Substitutions in a minibinder against Fumarase D

The target was Fumarase D from Enterobacterales, and the binder was an 80-residue minibinder. All structures and outcomes described here came from computed models of the complex, and none was measured.

Target sequence: MPVSAHSDEHYQTLLHDVSLALGGAVLQLINNNKKVSGGNILAQLVVEIEREQNPRRSATLRSAIELVGLAPRG

Starting design: PSKFVRILMGMSPNARESMLWDIIETPEEEFLSNFPPSLREGAREFIERFKRRAAEQGIDLRRASREELLRIAEEVAREL

Backbone model:
């Protein structure tokens, strides 16, 4: 499927925002001496989404949660 | 329903299943320690009812299917 320059720019912005959200969650776990695991990352994202009132930021957090949920367990 | 339950049921099924496995596989107080006090009471009540409902249905949570986990969670969420 063709990807326009505009669509590619939007996708790169989404990747950037989600990467920052995941990275922030990981940094919180490290700062709190918690194991870096899918479960702990997911819990941290839940804490953040509970506080979030900005719709775009909430959508970013939901995307991050979805990606963690797709990760294999084990 | 509590804030915890609203967040859980607003997740995609994949993320919700992952959270339910974390509930099953993690000691309750360790799981709850990941959350601020505002979420803990709702989470504790959900966990207790989730486990009780599974037991009532004869379902061993450690061996449950994705569909069983999601169904039981939905049933419990409707009670709360």
């Amino acid at each position: 499927m063709p990807v326009s320059a505009h669509s590619d720019e939007h996708y790169q912005t989404l990747l950037h925002d989600v990467s920052l959200a995941l990275g922030g969650a990981v940094l919180q776990l490290i700062n709190n001496n918690k194991k870096v695991s899918g479960g702990n990352i997911l819990a941290q994202l839940v804490v953040e989404i509970e506080r979030e009132q900005n719709p775009r930021r909430s959508a970013t957090l939901r995307s991050a949660i979805e990606l963690v949920g797709l990760a294999p367990r084990g | 329903p509590s804030k915890f339950v609203r967040i859980l049921m607003g997740m995609s099924p994949n993320a919700r299943e992952s959270m339910l496995w974390d509930i099953i596989e993690t000691p309750e107080e360790e799981f709850l320690s990941n959350f601020p006090p505002s979420l803990r009471e709702g989470a504790r009540e959900f966990i207790e009812r989730f486990k009780r409902r599974a037991a009532e249905q004869g379902i061993d949570l450690r061996r449950a299917s994705r569909e069983e986990l999601l169904r039981i969670a939905e049933e419990v969420a409707r009670e709360l």

The starting design met the target with three regions. On binder helix 1, K3 formed a salt bridge with target E50, while I7 rested against target V46 and E50. Binder S12 hydrogen-bonded to target E66 and led into helix 2, which covered target L42, I65 and L70 and surrounded target R73. Further along, binder N34, F35 and P36 lay over target A43, V46 and V47. Each candidate was made from, and compared with, the incumbent, the best design so far.

1. A15P and S18E, both in helix 2, scored below the starting design. Binder A15 had touched target I65, and S18 had hydrogen-bonded to target R73. The candidate could not be placed reliably on the target, so its contacts offered no explanation, and it was dropped.

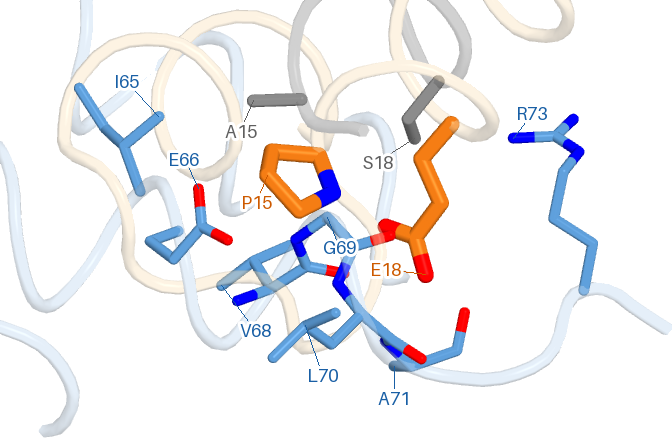
A15P and S18E are laid onto the earlier pose near target I65, G69 and R73, with old side chains gray, new ones orange and target residues blue. The close-ups each come from a single predicted structure, whose polar contacts are dashed; only those that persist from model to model count as bonds in the text.

2. I7M in helix 1 and E25I in helix 2 ranked worse and were set aside. Methionine kept position 7 hydrophobic, but isoleucine could not reproduce the salt bridge from binder E25 to target R73. That loss may have mattered, although the new binding geometry was uncertain.

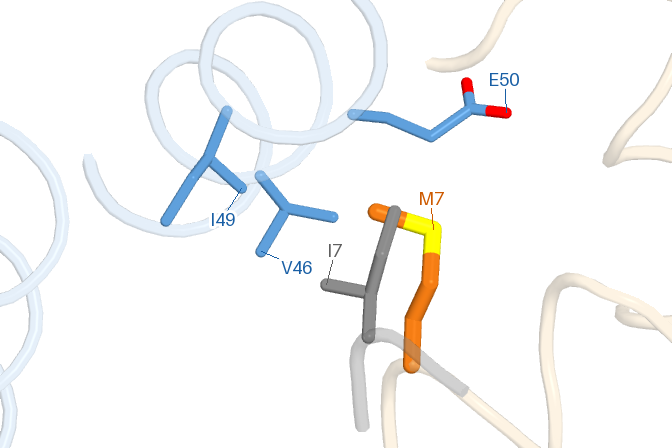
I7M is shown beside target V46, I49 and E50.

3. With N34T in helix 3 and F35L in the following loop, the modelled interaction got weaker, and the incumbent stayed. Binder N34 had hydrogen-bonded to target K34 and N40, while F35 had covered target A43 and V46. The replacements may have lacked the reach, but no dependable pose emerged to show it.

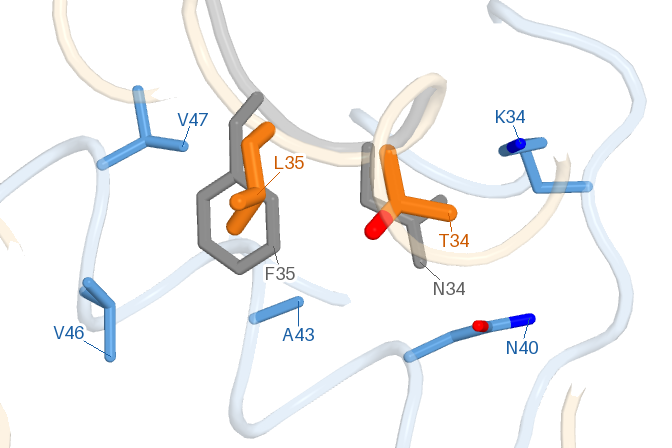
N34T and F35L are overlaid on the earlier pose by target K34, N40, A43 and V46.

4. The predicted effect of I7L, M11E, N14L and E25Q was negative, so none was kept. Binder loop residue M11 had grazed target V46 and I65, hydrophobic neighbours that may suit glutamate poorly. E25Q also removed a charge paired with target R73. Without a trustworthy pose, these remained possibilities.

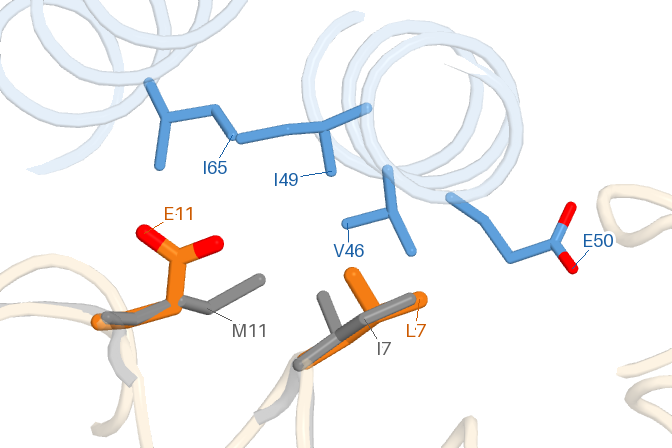
M11E and I7L appear with target V46, I49, E50 and I65.

5. A15N and E25M scored below the incumbent and were discarded. Asparagine brought a polar group to the spot where alanine had met target I65, and methionine gave up the salt bridge to target R73. Either could have contributed, and the candidate's placement was unresolved.

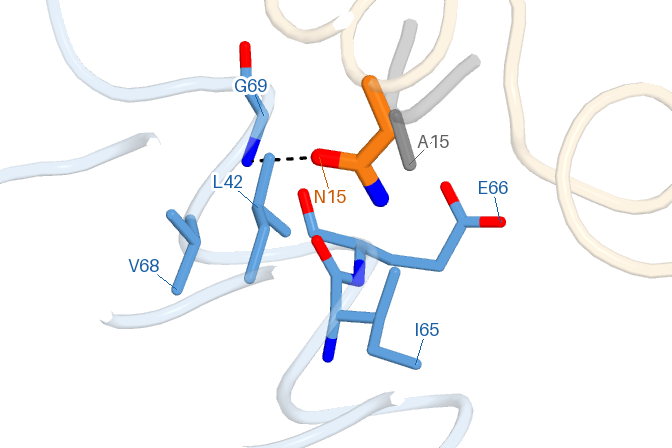
A15N is shown among target L42, I65, E66 and G69.

6. Pairing I7T with L39H in helix 4 ranked worse, leaving the incumbent in place. Binder I7 had lain against target V46 and E50, which L39 only brushed. Both replacements were more polar and may have covered this patch less well, though the model gave no firm arrangement.

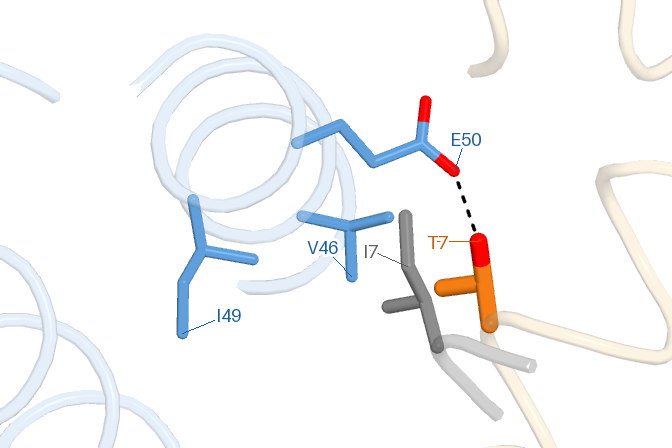
I7T is drawn with target V46, I49 and E50.

7. A15K and N34Y made the modelled interaction weaker and were not retained. A long, charged lysine replaced the small residue beside target I65, and a bulky ring replaced the amide that had bonded to target K34 and N40. Crowding was plausible, but there was no reliable pose to inspect.

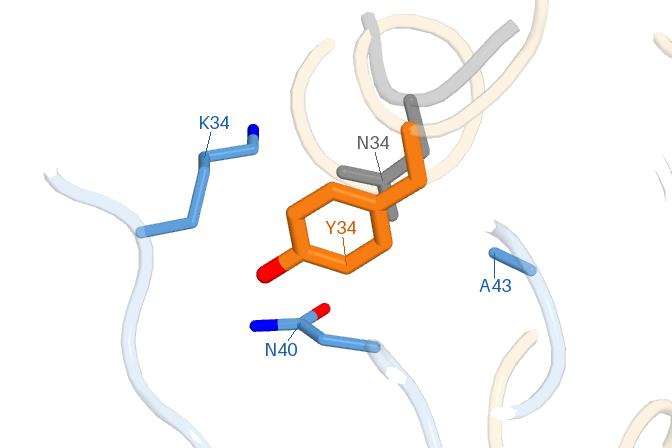
N34Y is laid onto the earlier pose near target K34, N40 and A43.

8. The candidate carrying I7M, A15L, S18R and D22L scored below the incumbent and was dropped. Binder S18 and D22 had both made polar contacts with target R73. Adding a positive charge while removing a negative one may have disfavoured that arginine, although the new contacts could not be established.

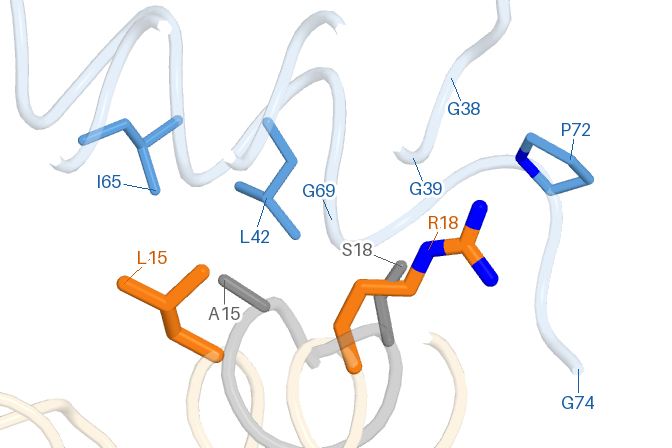
S18R and A15L appear near target G39, L42, I65 and G69.

9. For W21Y and L39Q, the predicted effect was negative, and the starting design remained the incumbent. Binder W21 in helix 2 had leaned on target R73. Tyrosine offered a smaller ring, and glutamine made position 39 more polar, but the uncertain pose left the cause open.

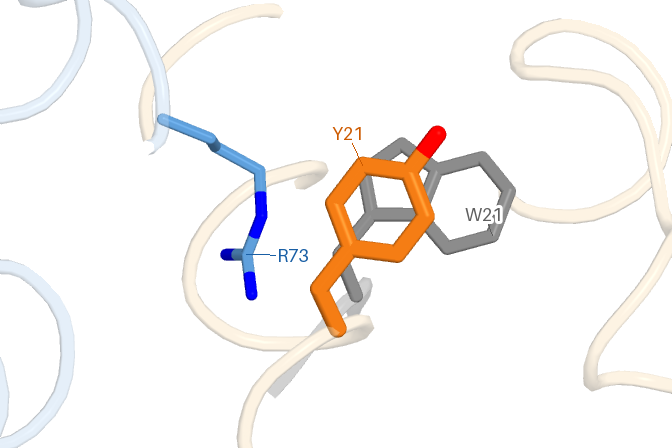
W21Y is shown beside target R73.

10. I7E and N14Q scored far above the starting design, and this candidate became the incumbent. Binder E7 still lay against target V46 and E50 and added a salt bridge to target R62, while Q14 in helix 2 kept the contact with target L70. Elsewhere, binder M11 settled on target I65, S12 gained a backbone hydrogen bond with target E66, and F35 reached target V47. The gain may have reflected this closer overall fit, and neither substitution could be credited alone.

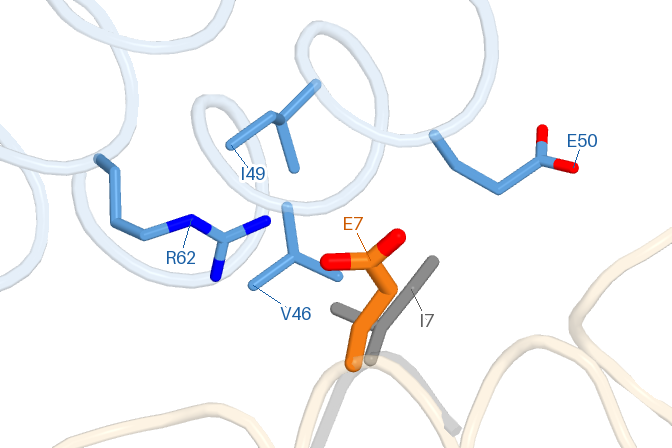
I7E is drawn with target V46, I49, E50 and R62.

11. With A15P and W21R, the modelled interaction got stronger, and both were carried forward. In the incumbent, binder A15 had only skimmed the surface, whereas P15 sat against target I65, E66 and G69. Its compact ring plausibly filled space beside the glycine. Binder R21 rested on target R73 as tryptophan had. Meanwhile, binder Q14 lost its contact with target L70, and N34 lost its hydrogen bond to target N40.

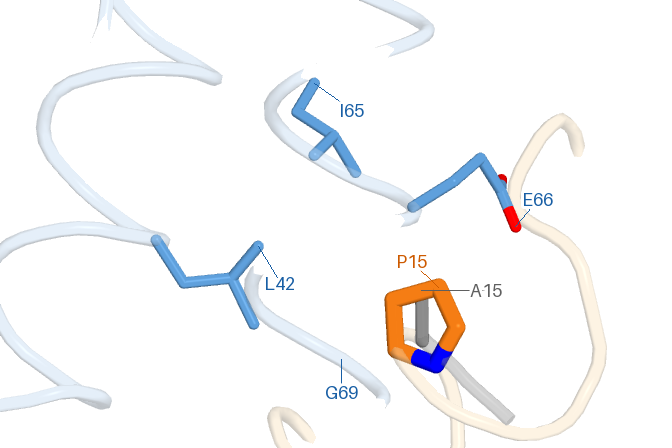
A15P is shown among target L42, I65, E66 and G69.

12. E7D, M11F, N34L and F35W ranked far worse and were discarded. Together they shortened the side chain then touching target V46 and I49, enlarged those on target I65 and A43, and removed the amide bonded to target K34. A poorer fit seemed likely, but no credible pose was found.

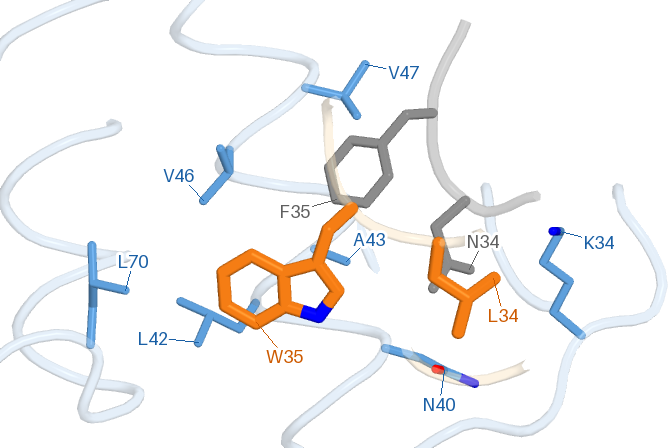
N34L and F35W appear with target K34, N40, A43, V46 and V47.

13. The predicted effect of R6E, E7I, S18E and D22A was positive, giving a new incumbent. The restored binder I7 covered target V46, I49 and E50, while position 6 had no lasting contact before or after. Binder E18 replaced serine's hydrogen bonds to target R73 with a salt bridge and also lay against target L42. It may have taken over from D22, since A22 lost that residue's salt bridge and merely grazed target G39. Binder Q14 gained contact with target G69, and P15 with target L42. Against this, binder R21 came close to the like charge of target R73, K3 lost its salt bridge, and N34 lost its hydrogen bond to target K34.

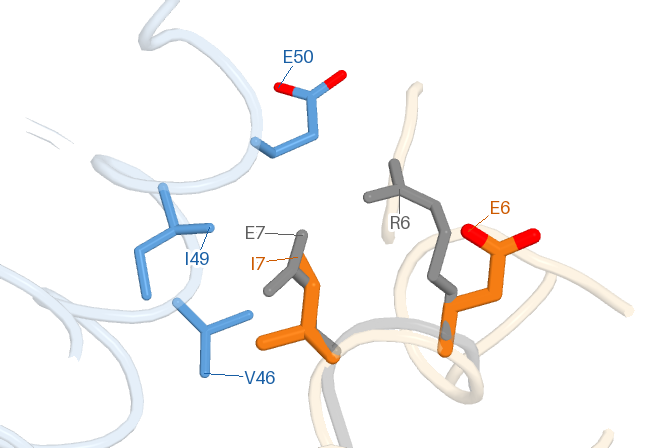
E7I and R6E are drawn with target V46, I49 and E50.

14. P15A, E18H, A22M and F35L scored far below the incumbent, which was retained. The candidate gave up the proline ring by target I65, the negative charge at position 18 facing target R73, and the aromatic ring over target V46. Any of these could have mattered, and its position on the target was unclear.

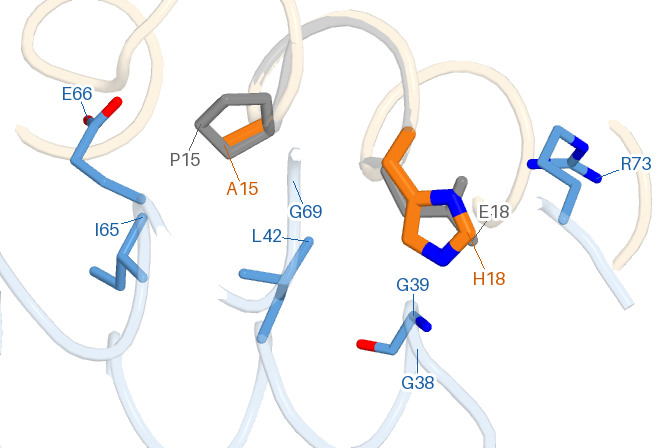
P15A and E18H are overlaid on the earlier pose near target L42, I65, G69 and R73.

15. M11Y and F35L made the modelled interaction much weaker and were dropped. Flexible binder M11 had fitted against target I65, and F35 had spanned target A43, V46 and V47. Tyrosine may have been too bulky or leucine too small, but no secure pose distinguished the two.

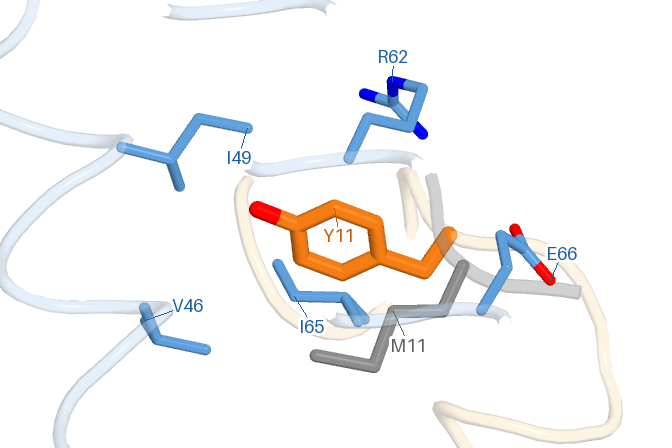
M11Y is shown near target V46, I49, R62 and I65.

16. I7F, E18Y, N34Y and P36F ranked far worse, so the incumbent stood. All four put aromatic rings at positions already in contact, including binder loop residue P36 on target V47. They also removed the groups bonded to target R73 and N40. Crowding or lost polar pairing could only be inferred, as the placement was unreliable.

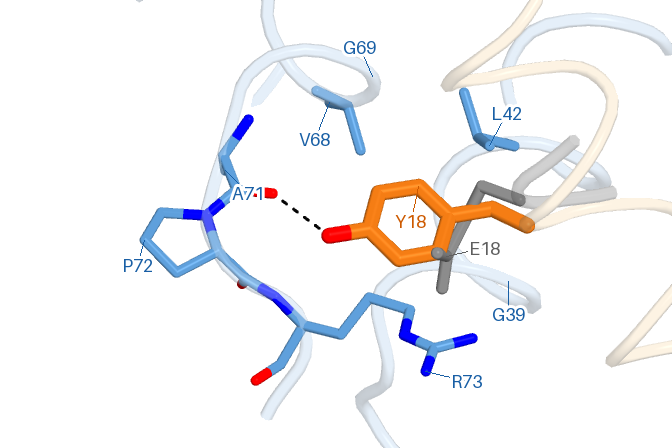
E18Y appears with target G39, L42, G69 and R73.

17. For P15I, E18H, N34T and F35L, the predicted effect was strongly negative, and none was adopted. They altered both the helix 2 contacts with target L42 and R73 and the binder patch over target N40 and A43. With no convincing pose, the decline could not be traced to one substitution.

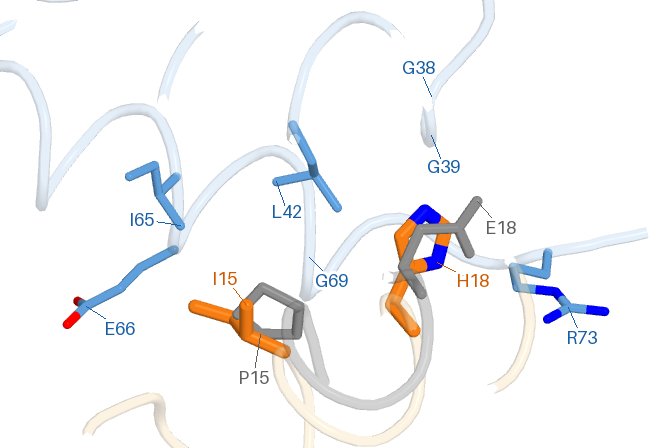
P15I and E18H are drawn near target L42, I65, E66 and R73.

The best design overall was candidate 13, which ranked far better than the start and had a confidently predicted interface. It carried R6E, N14Q, A15P, S18E, W21R and D22A, with position 7 back at isoleucine.

Final design: PSKFVEILMGMSPQPREEMLRAIIETPEEEFLSNFPPSLREGAREFIERFKRRAAEQGIDLRRASREELLRIAEEVAREL

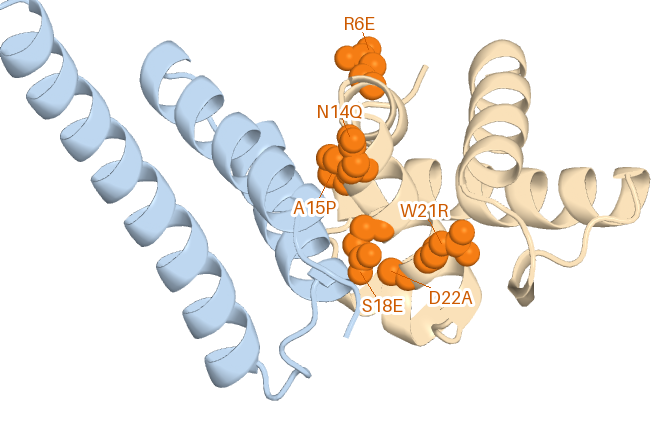
The final complex is shown with the target pale blue, the binder pale orange and side chains that differ from the start as orange spheres.

The predictions favoured a binder that covered the target's hydrophobic helical surface and paired with the polar groups around it. Binder I7, F35, P36 and L39 covered the patch around target V46, V47 and E50, though glutamate also served at position 7. Flexible M11 and M19 and compact P15 suited target I65 and L42. At the edges, the favoured design offered acidic E18 and E25 to target R73, a serine at position 12 to target E66, and small hydrogen-bonding S33 and N34 to target K34 and N40.

The predictions disfavoured candidates that removed the charge at binder position 25, replaced M11, N34 or F35, or made L39 polar, although each such change was tested only alongside others. Context also mattered: A15P and S18E ranked worse together on the starting design, yet both belonged to the final one.